Designing a minibinder against an Imm50 family immunity protein

The target was an Imm50 family immunity protein from an unclassified Clostridium, or possibly one domain of it.

Target sequence: MFTWYDCLDNNKFLITLYNSVPMLGEVQITKLAISDSGNRITIAFKMPFYPESPPKKWKERNYNSAMLELDFFAISMLNINANTNYYIGNIEIKRTENQLIDITISGNINVQFQAESGLIQSVEGYILRSE

Starting binder sequence: MRIRVPASATKEEVAEAVRRAFGASSPVKLMPRNRLRLRYALIDGRLYRVRVEQDGDDLVLDVEPER

The two are predicted to dock like this:
Amino acid sequence: MFTWYDCLDNNKFLITLYNSVPMLGEVQITKLAISDSGNRITIAFKMPFYPESPPKKWKERNYNSAMLELDFFAISMLNINANTNYYIGNIEIKRTENQLIDITISGNINVQFQAESGLIQSVEGYILRSE
Amino acid sequence: MRIRVPASATKEEVAEAVRRAFGASSPVKLMPRNRLRLRYALIDGRLYRVRVEQDGDDLVLDVEPER
């Protein structure tokens, strides 16, 4: 499998954080936004596990979790179907033979769309309290 | 930042003008499709909003950080 982040701009920092960047199975989706009159979709989610190789700044702040925000541009074929108010799903991102990006979320929310470009907008550490 | 380019400028010429104005080390990527004159540019890994207005034979680009 070619990895889900290969077709996204700004993927270098993400690659440095993990020995192997995880597949996005059963991730908690914290944001799904349609903006710019339907030309932009933002997906934010909690990574399946904390990086093995976090930056010094994250270590100093005692972060234990990582949040990603992805942006997609020039959207087509958008379908969203959800029955709940708490979203967990498998995120698949792959380049099509037409050089588009095909994004699918499967779970208790189902999302499908295509985009011309995709971007890792941010990779941020934070503290998830679990006591 | 405000950047002026000829109205006849190609997409490639606009991207290069933005690169020069910001002193960017890599080519600027203008993100696709912006029907409301609102475009996005990726400049050295950071997303910017680009508003485009025509002023006679020129386009005036108002380029601001998106975040």
């Amino acid at each position: 499998m070619f990895t889900w982040y290969d077709c996204l701009d700004n993927n270098k920092f993400l690659i440095t954080l993990y020995n192997s960047v995880p597949m996005l199975g059963e991730v908690q989706i914290t944001k799904l936004a349609i903006s710019d009159s339907g030309n932009r979709i933002t997906i934010a989610f909690k990574m399946p596990f904390y990086p093995e190789s976090p930056p010094k700044k994250w270590k100093e702040r005692n972060y234990n979790s990582a949040m990603l925000e992805l942006d997609f541009f020039a959207i087509s074929m958008l379908n969203i179907n959800a029955n709940t108010n708490y979203y967990i799903g498998n995120i698949e991102i792959k380049r099509t033979e037409n050089q588009l990006i095909d994004i699918t979320i499967s779970g208790n929310i189902n999302v499908q769309f295509q985009a011309e470009s995709g971007l890792i907008q941010s990779v941020e550490g934070y503290i998830l309290r679990s006591e | 930042m405000r950047i002026r380019v000829p109205a006849s400028a190609t997409k490639e010429e606009v991207a290069e003008a933005v690169r020069r104005a910001f002193g960017a080390s890599s080519p600027v990527k203008l993100m696709p499709r912006n029907r409301l004159r609102l475009r996005y540019a990726l400049i050295d890994g950071r997303l910017y909003r680009v508003r485009v207005e025509q002023d006679g034979d020129d386009l005036v680009l108002d380029v601001e950080p998106e975040r």

Every structure and binding effect described here was inferred by computation, not observed in an experiment.

Round 1. We begin with Y40M+L42D, both on the binder's second strand. Tyr40 lay against the target's Asp36, Arg40 and Phe73 and hydrogen-bonded to that arginine, while Leu42 rested on the target's Asp9 and Leu119. Predicted affinity decreased, and the starting design stayed. The variant could not be placed reliably on the target. Losing an aromatic ring and putting an acid near Asp9 were both plausible causes.

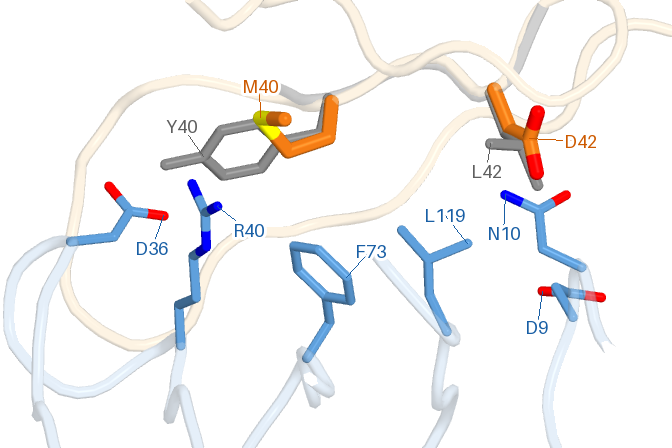
Y40M+L42D laid onto the earlier pose near target Asp9, Asp36, Arg40, Phe73 and Leu119, with old side chains gray, new ones orange and target residues blue. Dashes in these pictures mark polar contacts in a single prediction; the text goes by what most predictions agree on, which may be fewer bonds.

Round 2. Next came G45Y, at a binder loop glycine whose backbone hydrogen-bonded to the target's Asn10. The swap was predicted to stabilize the complex and was carried forward. Tyr45 kept the backbone bond and also leaned on Asn10, probably supplying surface that glycine could not. The pose shifted too. The binder's Lys29 and Met31 gained contacts with target Ser117, its Arg33 bonded to the backbone of target Gln99, and its Pro32 drew away from the target.

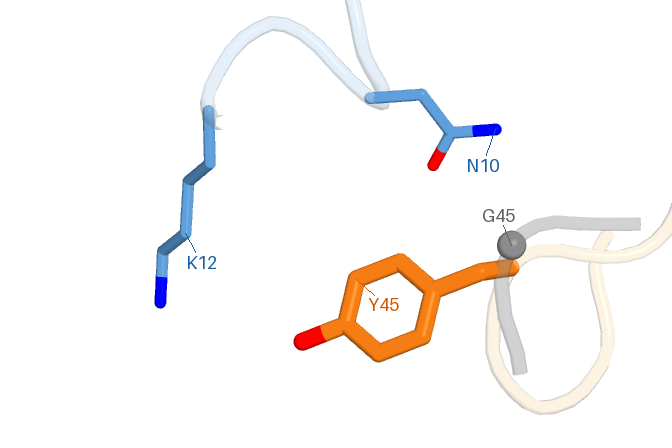
G45Y beside the target's Asn10 and Lys12.

Round 3. P32S replaced that loop proline, which now only grazed the target's Ala74 and Glu116. Predicted binding was improved, making this the best design so far. Serine made only light contact itself, but look at its neighbors. Met31 gained a backbone hydrogen bond to target Ser117, Arg33 settled against target Leu100, and Lys29 lost its bond to Ser117 while nestling against Asp9. Removing proline's constraint may have let the loop fit more closely.

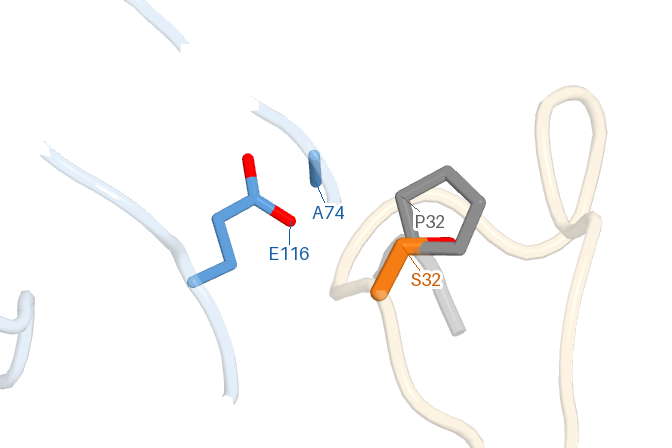
P32S with the target's Ala74 and Glu116.

Round 4. R39N changed a binder loop arginine that lay against the target's Asp36 and Asn39 and formed a salt bridge with Asp36. The predicted effect was negative, so arginine stayed. The new asparagine only brushed the target's Asn39. The binder's Tyr40 gained a hydrogen bond to target Arg40, but this apparently could not make up for the lost reach and positive charge.

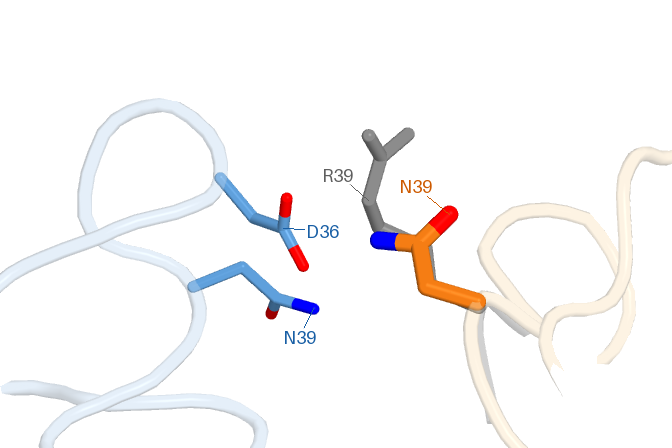
R39N facing the target's Asp36 and Asn39.

Round 5. N34D+L42H paired a loop asparagine that had no lasting target contact with the strand leucine resting on target Asp9 and Leu119. This variant was predicted to bind far worse and was dropped. Asp34 stayed out of contact, while His42 hydrogen-bonded to Asp9 and touched Asn10 and Leu119. The binder's Met31 reached Leu119, and its Arg37 paired with target Glu116. However, Tyr45 lost its hold on Asn10, and the binder's Leu47 left Leu119. Histidine may have disturbed the surrounding fit, though this round could not separate the swaps.

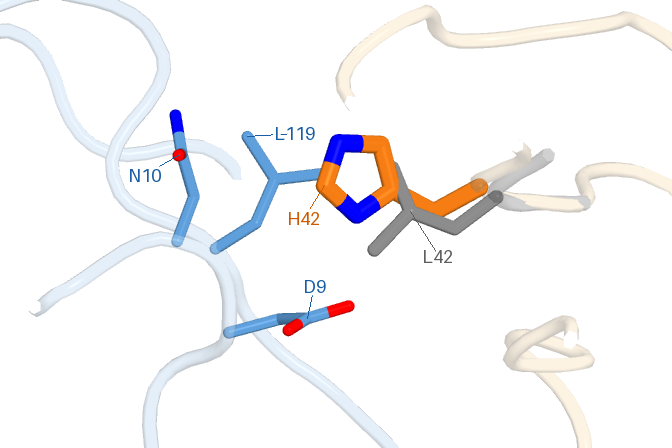
L42H among the target's Asp9, Asn10 and Leu119.

Round 6. L30A+S32R altered two residues at the fringe of the interface. The binder's Leu30 grazed target Ser117, and its Ser32 grazed Ala74, Glu116 and Ser117. The pair was predicted to destabilize the complex severely and was not kept. No dependable binding pose emerged. Such light contacts did not explain the loss, although a bulky arginine might have crowded the loop, or alanine might have supported it less well.

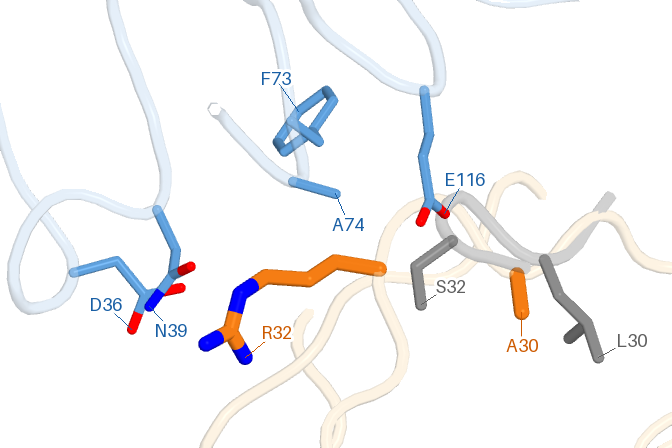
L30A+S32R, with the target's Asp36, Asn39, Phe73, Ala74 and Glu116.

Round 7. L30Q changed only that loop leucine, with its faint contact to the target's Ser117. Predicted binding was reduced, and leucine remained. Glutamine brushed Ser117 just as lightly, so the contacts offered no explanation. Perhaps leucine helped hold the binder's own loop in shape.

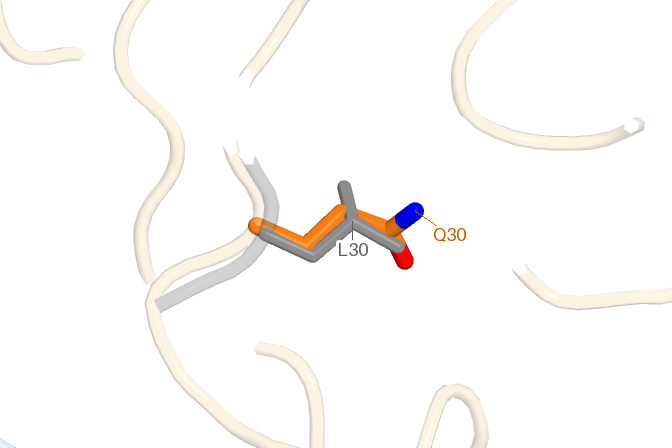
L30Q, with no target residue near enough to be drawn.

Round 8. Now to the binder's third strand and L47E. Leu47 sat against the target's hydrophobic Phe73 and Leu119. Predicted affinity decreased sharply, and the swap was rejected. Glutamate formed a salt bridge with target Arg40 and a hydrogen bond to Gln121, but it gave up the hydrophobic contacts and came near the like-charged Asp71. The binder's Arg39 also slipped off target Asn39. New polar bonds were apparently a poor trade for covering a nonpolar patch.

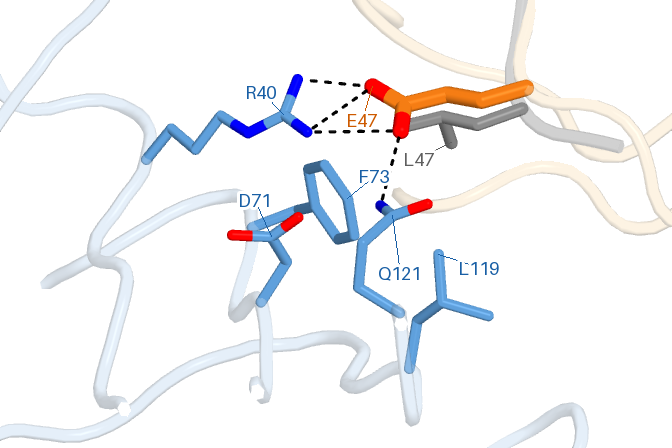
L47E amid the target's Arg40, Asp71, Phe73, Leu119 and Gln121.

Round 9. L47A trimmed the same leucine, the one on target Phe73 and Leu119, to a methyl group. The predicted effect was strongly negative, so Leu47 stayed. The model could not settle on a pose. Since alanine added no charge, this suggested that the position needed hydrophobic bulk, and that repulsion was not the whole story for glutamate.

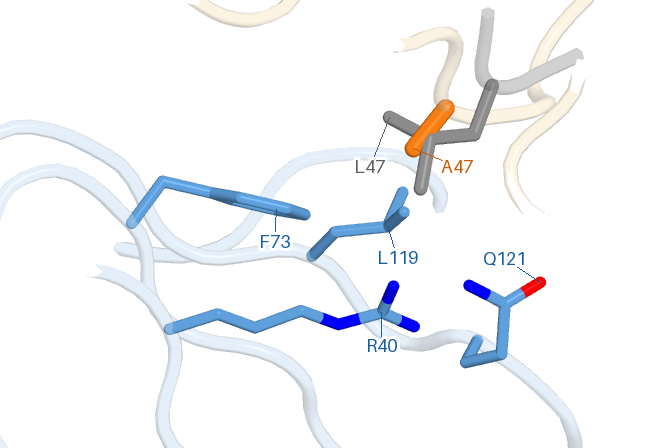
L47A with the target's Arg40, Phe73, Leu119 and Gln121.

Round 10. L30Q+Y40E combined the loop swap beside target Ser117 with a change on the second strand. In the best design so far, Tyr40 hydrogen-bonded to target Asp36 and lay against Asp36, Arg40 and Phe73. The variant was predicted to bind much worse and was set aside. Its placement on the target was uncertain. L30Q alone had cost less, so glutamate probably added to the damage by removing the ring and bringing negative charge toward Asp36.

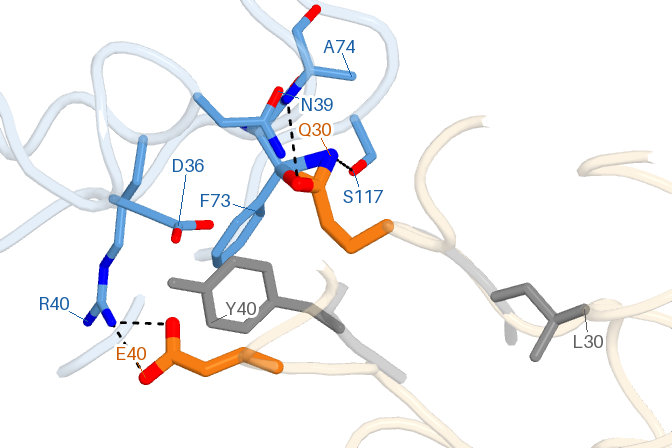
L30Q+Y40E, with the target's Asp36, Asn39, Arg40, Phe73, Ala74 and Ser117.

Round 11. Y40F removed just the hydroxyl from the tyrosine that bonded to target Asp36 and rested on Arg40 and Phe73. Predicted binding was greatly reduced, and tyrosine was retained. Again there was no trustworthy pose. The ring alone seemed insufficient, presumably because this partly polar site also called for a hydrogen bond. Neither methionine nor glutamate had offered that combination of ring and hydroxyl either.

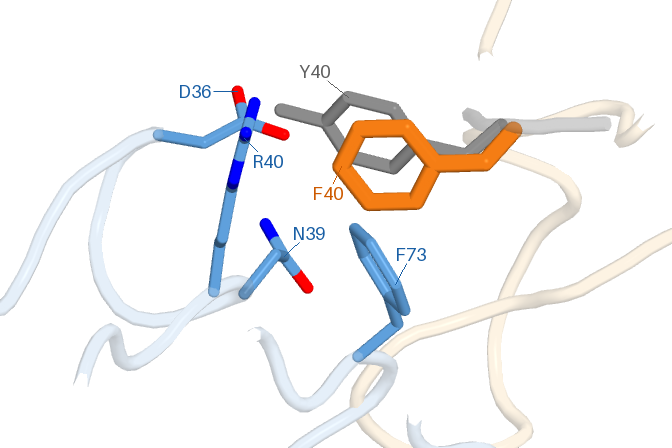
Y40F laid onto the earlier pose beside the target's Asp36, Asn39, Arg40 and Phe73.

Round 12. L30V+Y45N involved two binder loops. Leu30 skimmed target Ser117, and Tyr45 held target Asn10 through both a backbone hydrogen bond and close packing. Together the swaps were predicted to destabilize the complex substantially, and neither was kept. Val30 made no persistent contact, while Asn45 still touched Asn10 but lacked the backbone bond. That loss may have mattered, but position 30 had already appeared sensitive, so neither swap could be singled out.

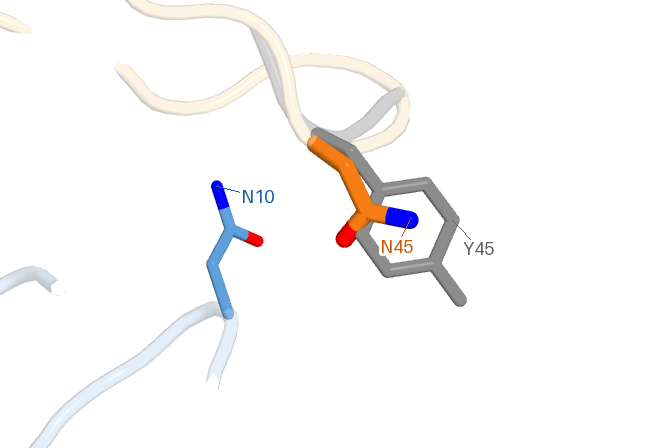
Y45N next to the target's Asn10.

Round 13. L42D returned, this time alone, at the strand leucine lying on target Asp9 and Leu119. Predicted affinity decreased steeply, and leucine stayed. Aspartate hydrogen-bonded to target Asn10 and still touched Leu119, but no longer Asp9. Elsewhere in the binder, Tyr45 lost its backbone bond to Asn10, Leu47 came off Leu119, and Arg39 stopped packing against Asp36. The first two of those losses had also accompanied histidine, suggesting that a polar residue here unsettled its neighbors.

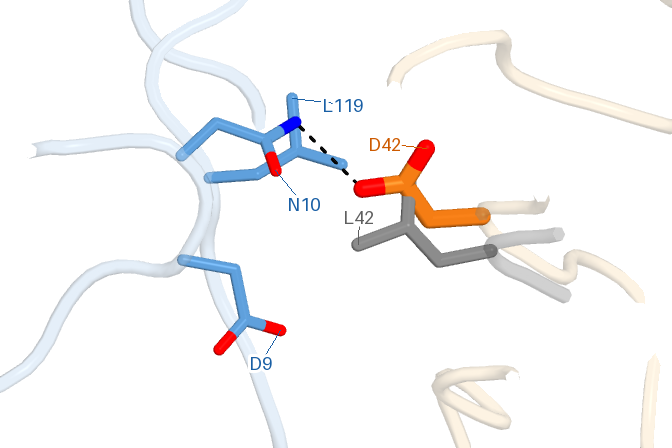
L42D among the target's Asp9, Asn10 and Leu119.

Round 14. R33Y+E66D changed a loop residue and one near the binder's C-terminus. Arg33 hydrogen-bonded to the backbone of target Asn98 and Gln99, lay against Leu100 and Glu116, and bonded to Glu116 through its own backbone. Glu66 formed a salt bridge with target Arg40. The variant was predicted to bind better and became the best design so far. Tyr33 kept the bonds to Gln99 and Glu116 and rested on both residues, giving up Asn98 and Leu100, while Asp66 preserved the salt bridge. A stiffer ring or a shorter acid might have held these contacts more steadily, but neither was tried alone.

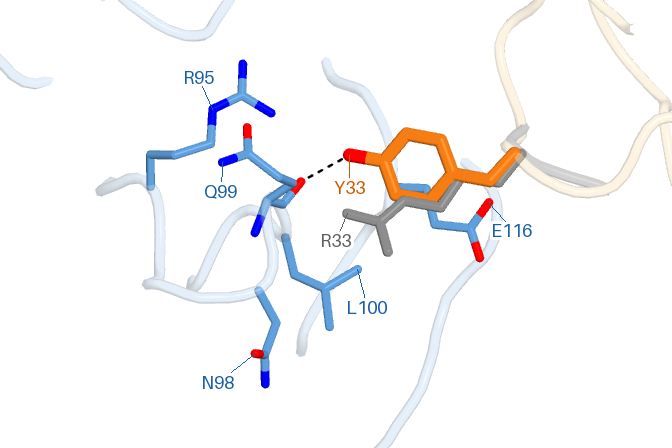
R33Y with the target's Arg95, Asn98, Gln99, Leu100 and Glu116.

Round 15. M31L replaced the binder loop methionine that touched target Phe73 and Ser117 and made a backbone hydrogen bond to Ser117. The predicted effect was negative, and methionine was kept. Leucine touched the same residues, but the backbone bond disappeared and the binder's Leu47 lost contact with target Leu119. Both side chains are hydrophobic, so shape was the likely issue, with the flexible, unbranched methionine fitting more easily.

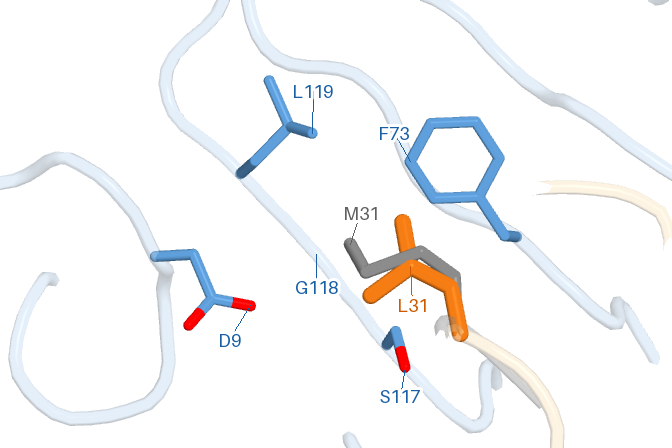
M31L near the target's Asp9, Phe73, Ser117, Gly118 and Leu119.

Round 16. N34D was tried by itself, at a binder loop asparagine that now just brushed target Glu116. Predicted binding was essentially unchanged, and the best design so far stayed in place. Aspartate made the same slight contact, probably too peripheral for its charge to matter. This pointed toward L42H as the main problem in round 5, although the background design had since changed.

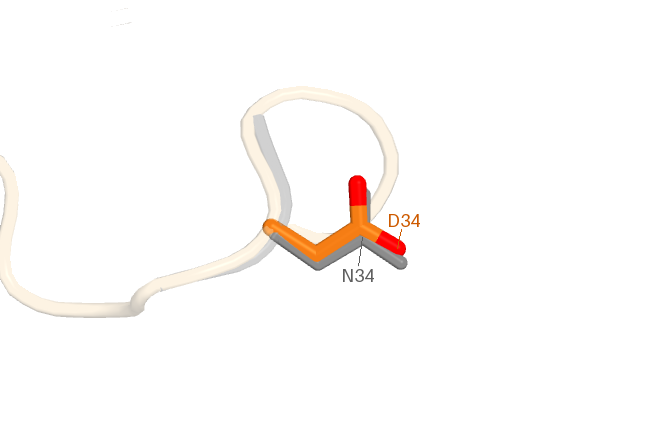
N34D, with no target residue within drawing range.

Round 17. K29F exchanged the binder loop lysine that lay against target Asp9 and formed a salt bridge with it. The swap was predicted to destabilize the complex and was discarded. Phenylalanine found no steady partner on the target. The likely reason was simple: a nonpolar ring could not replace a positive charge opposite an acid.

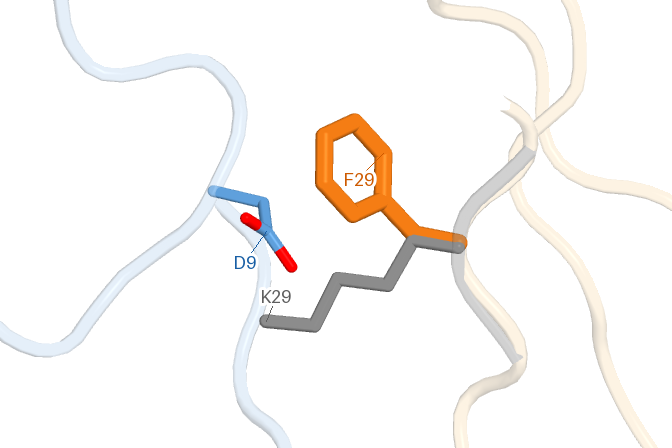
K29F opposite the target's Asp9.

Round 18. R39H revisited the binder arginine that rested on target Asp36 and Asn39 and paired its charge with Asp36. Predicted binding was reduced by a wide margin, so arginine remained. Histidine made no lasting contact. The binder's Tyr33 also lost its hold on target Gln99, and Leu42 left Leu119. Like asparagine, histidine is shorter and mostly neutral, so it probably could not sustain the link to Asp36.

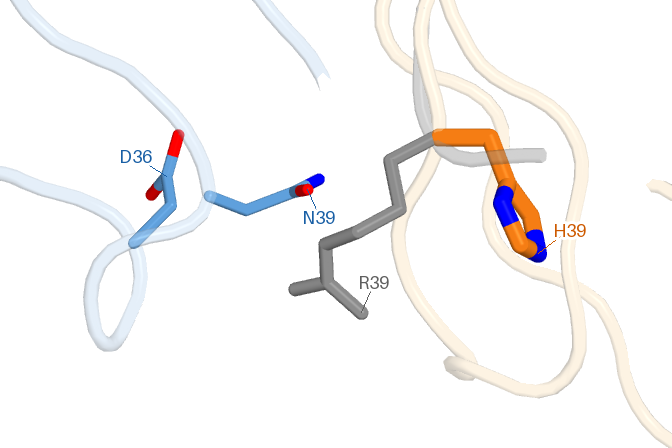
R39H facing the target's Asp36 and Asn39.

The best design overall came from round 14 and carried P32S+R33Y+G45Y+E66D. It was predicted to bind far better than the starting design, with a confidently modelled interface.

Final binder sequence: MRIRVPASATKEEVAEAVRRAFGASSPVKLMSYNRLRLRYALIDYRLYRVRVEQDGDDLVLDVEPDR

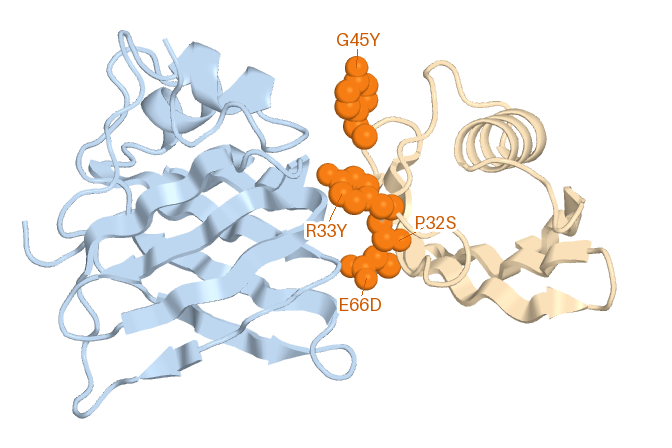
The whole final complex, with the target pale blue, the binder pale orange and side chains that differ from the start shown as orange spheres.

So what did this target want from a binder? At the center, the predictions favored hydrophobic side chains of the right shape over the target's Phe73 and Leu119: methionine at binder position 31 and leucines at 42 and 47. Beside them they favored tyrosine at 40, with its ring on target Arg40 and Phe73 and its hydroxyl available to Asp36. Around that center they favored matching charges, with binder Lys29 opposite Asp9, Arg39 opposite Asp36, and an acid at 66 opposite Arg40.

In the binder's loops, the predictions favored tyrosine at 45 against target Asn10, and serine over proline at 32, where it accompanied a backbone bond from Met31 to target Ser117. Tyr33, against target Gln99 and Glu116, was supported only together with Asp66. Position 34 tolerated aspartate, whereas Leu30 was best left alone despite its faint contact.

The predictions argued against shrinking Leu47, putting polar residues at 42 or 47, removing the hydroxyl of Tyr40, or giving up the positive charges at 29 and 39. Above all, they did not favor a new hydrogen bond or salt bridge that came at the cost of the hydrophobic fit.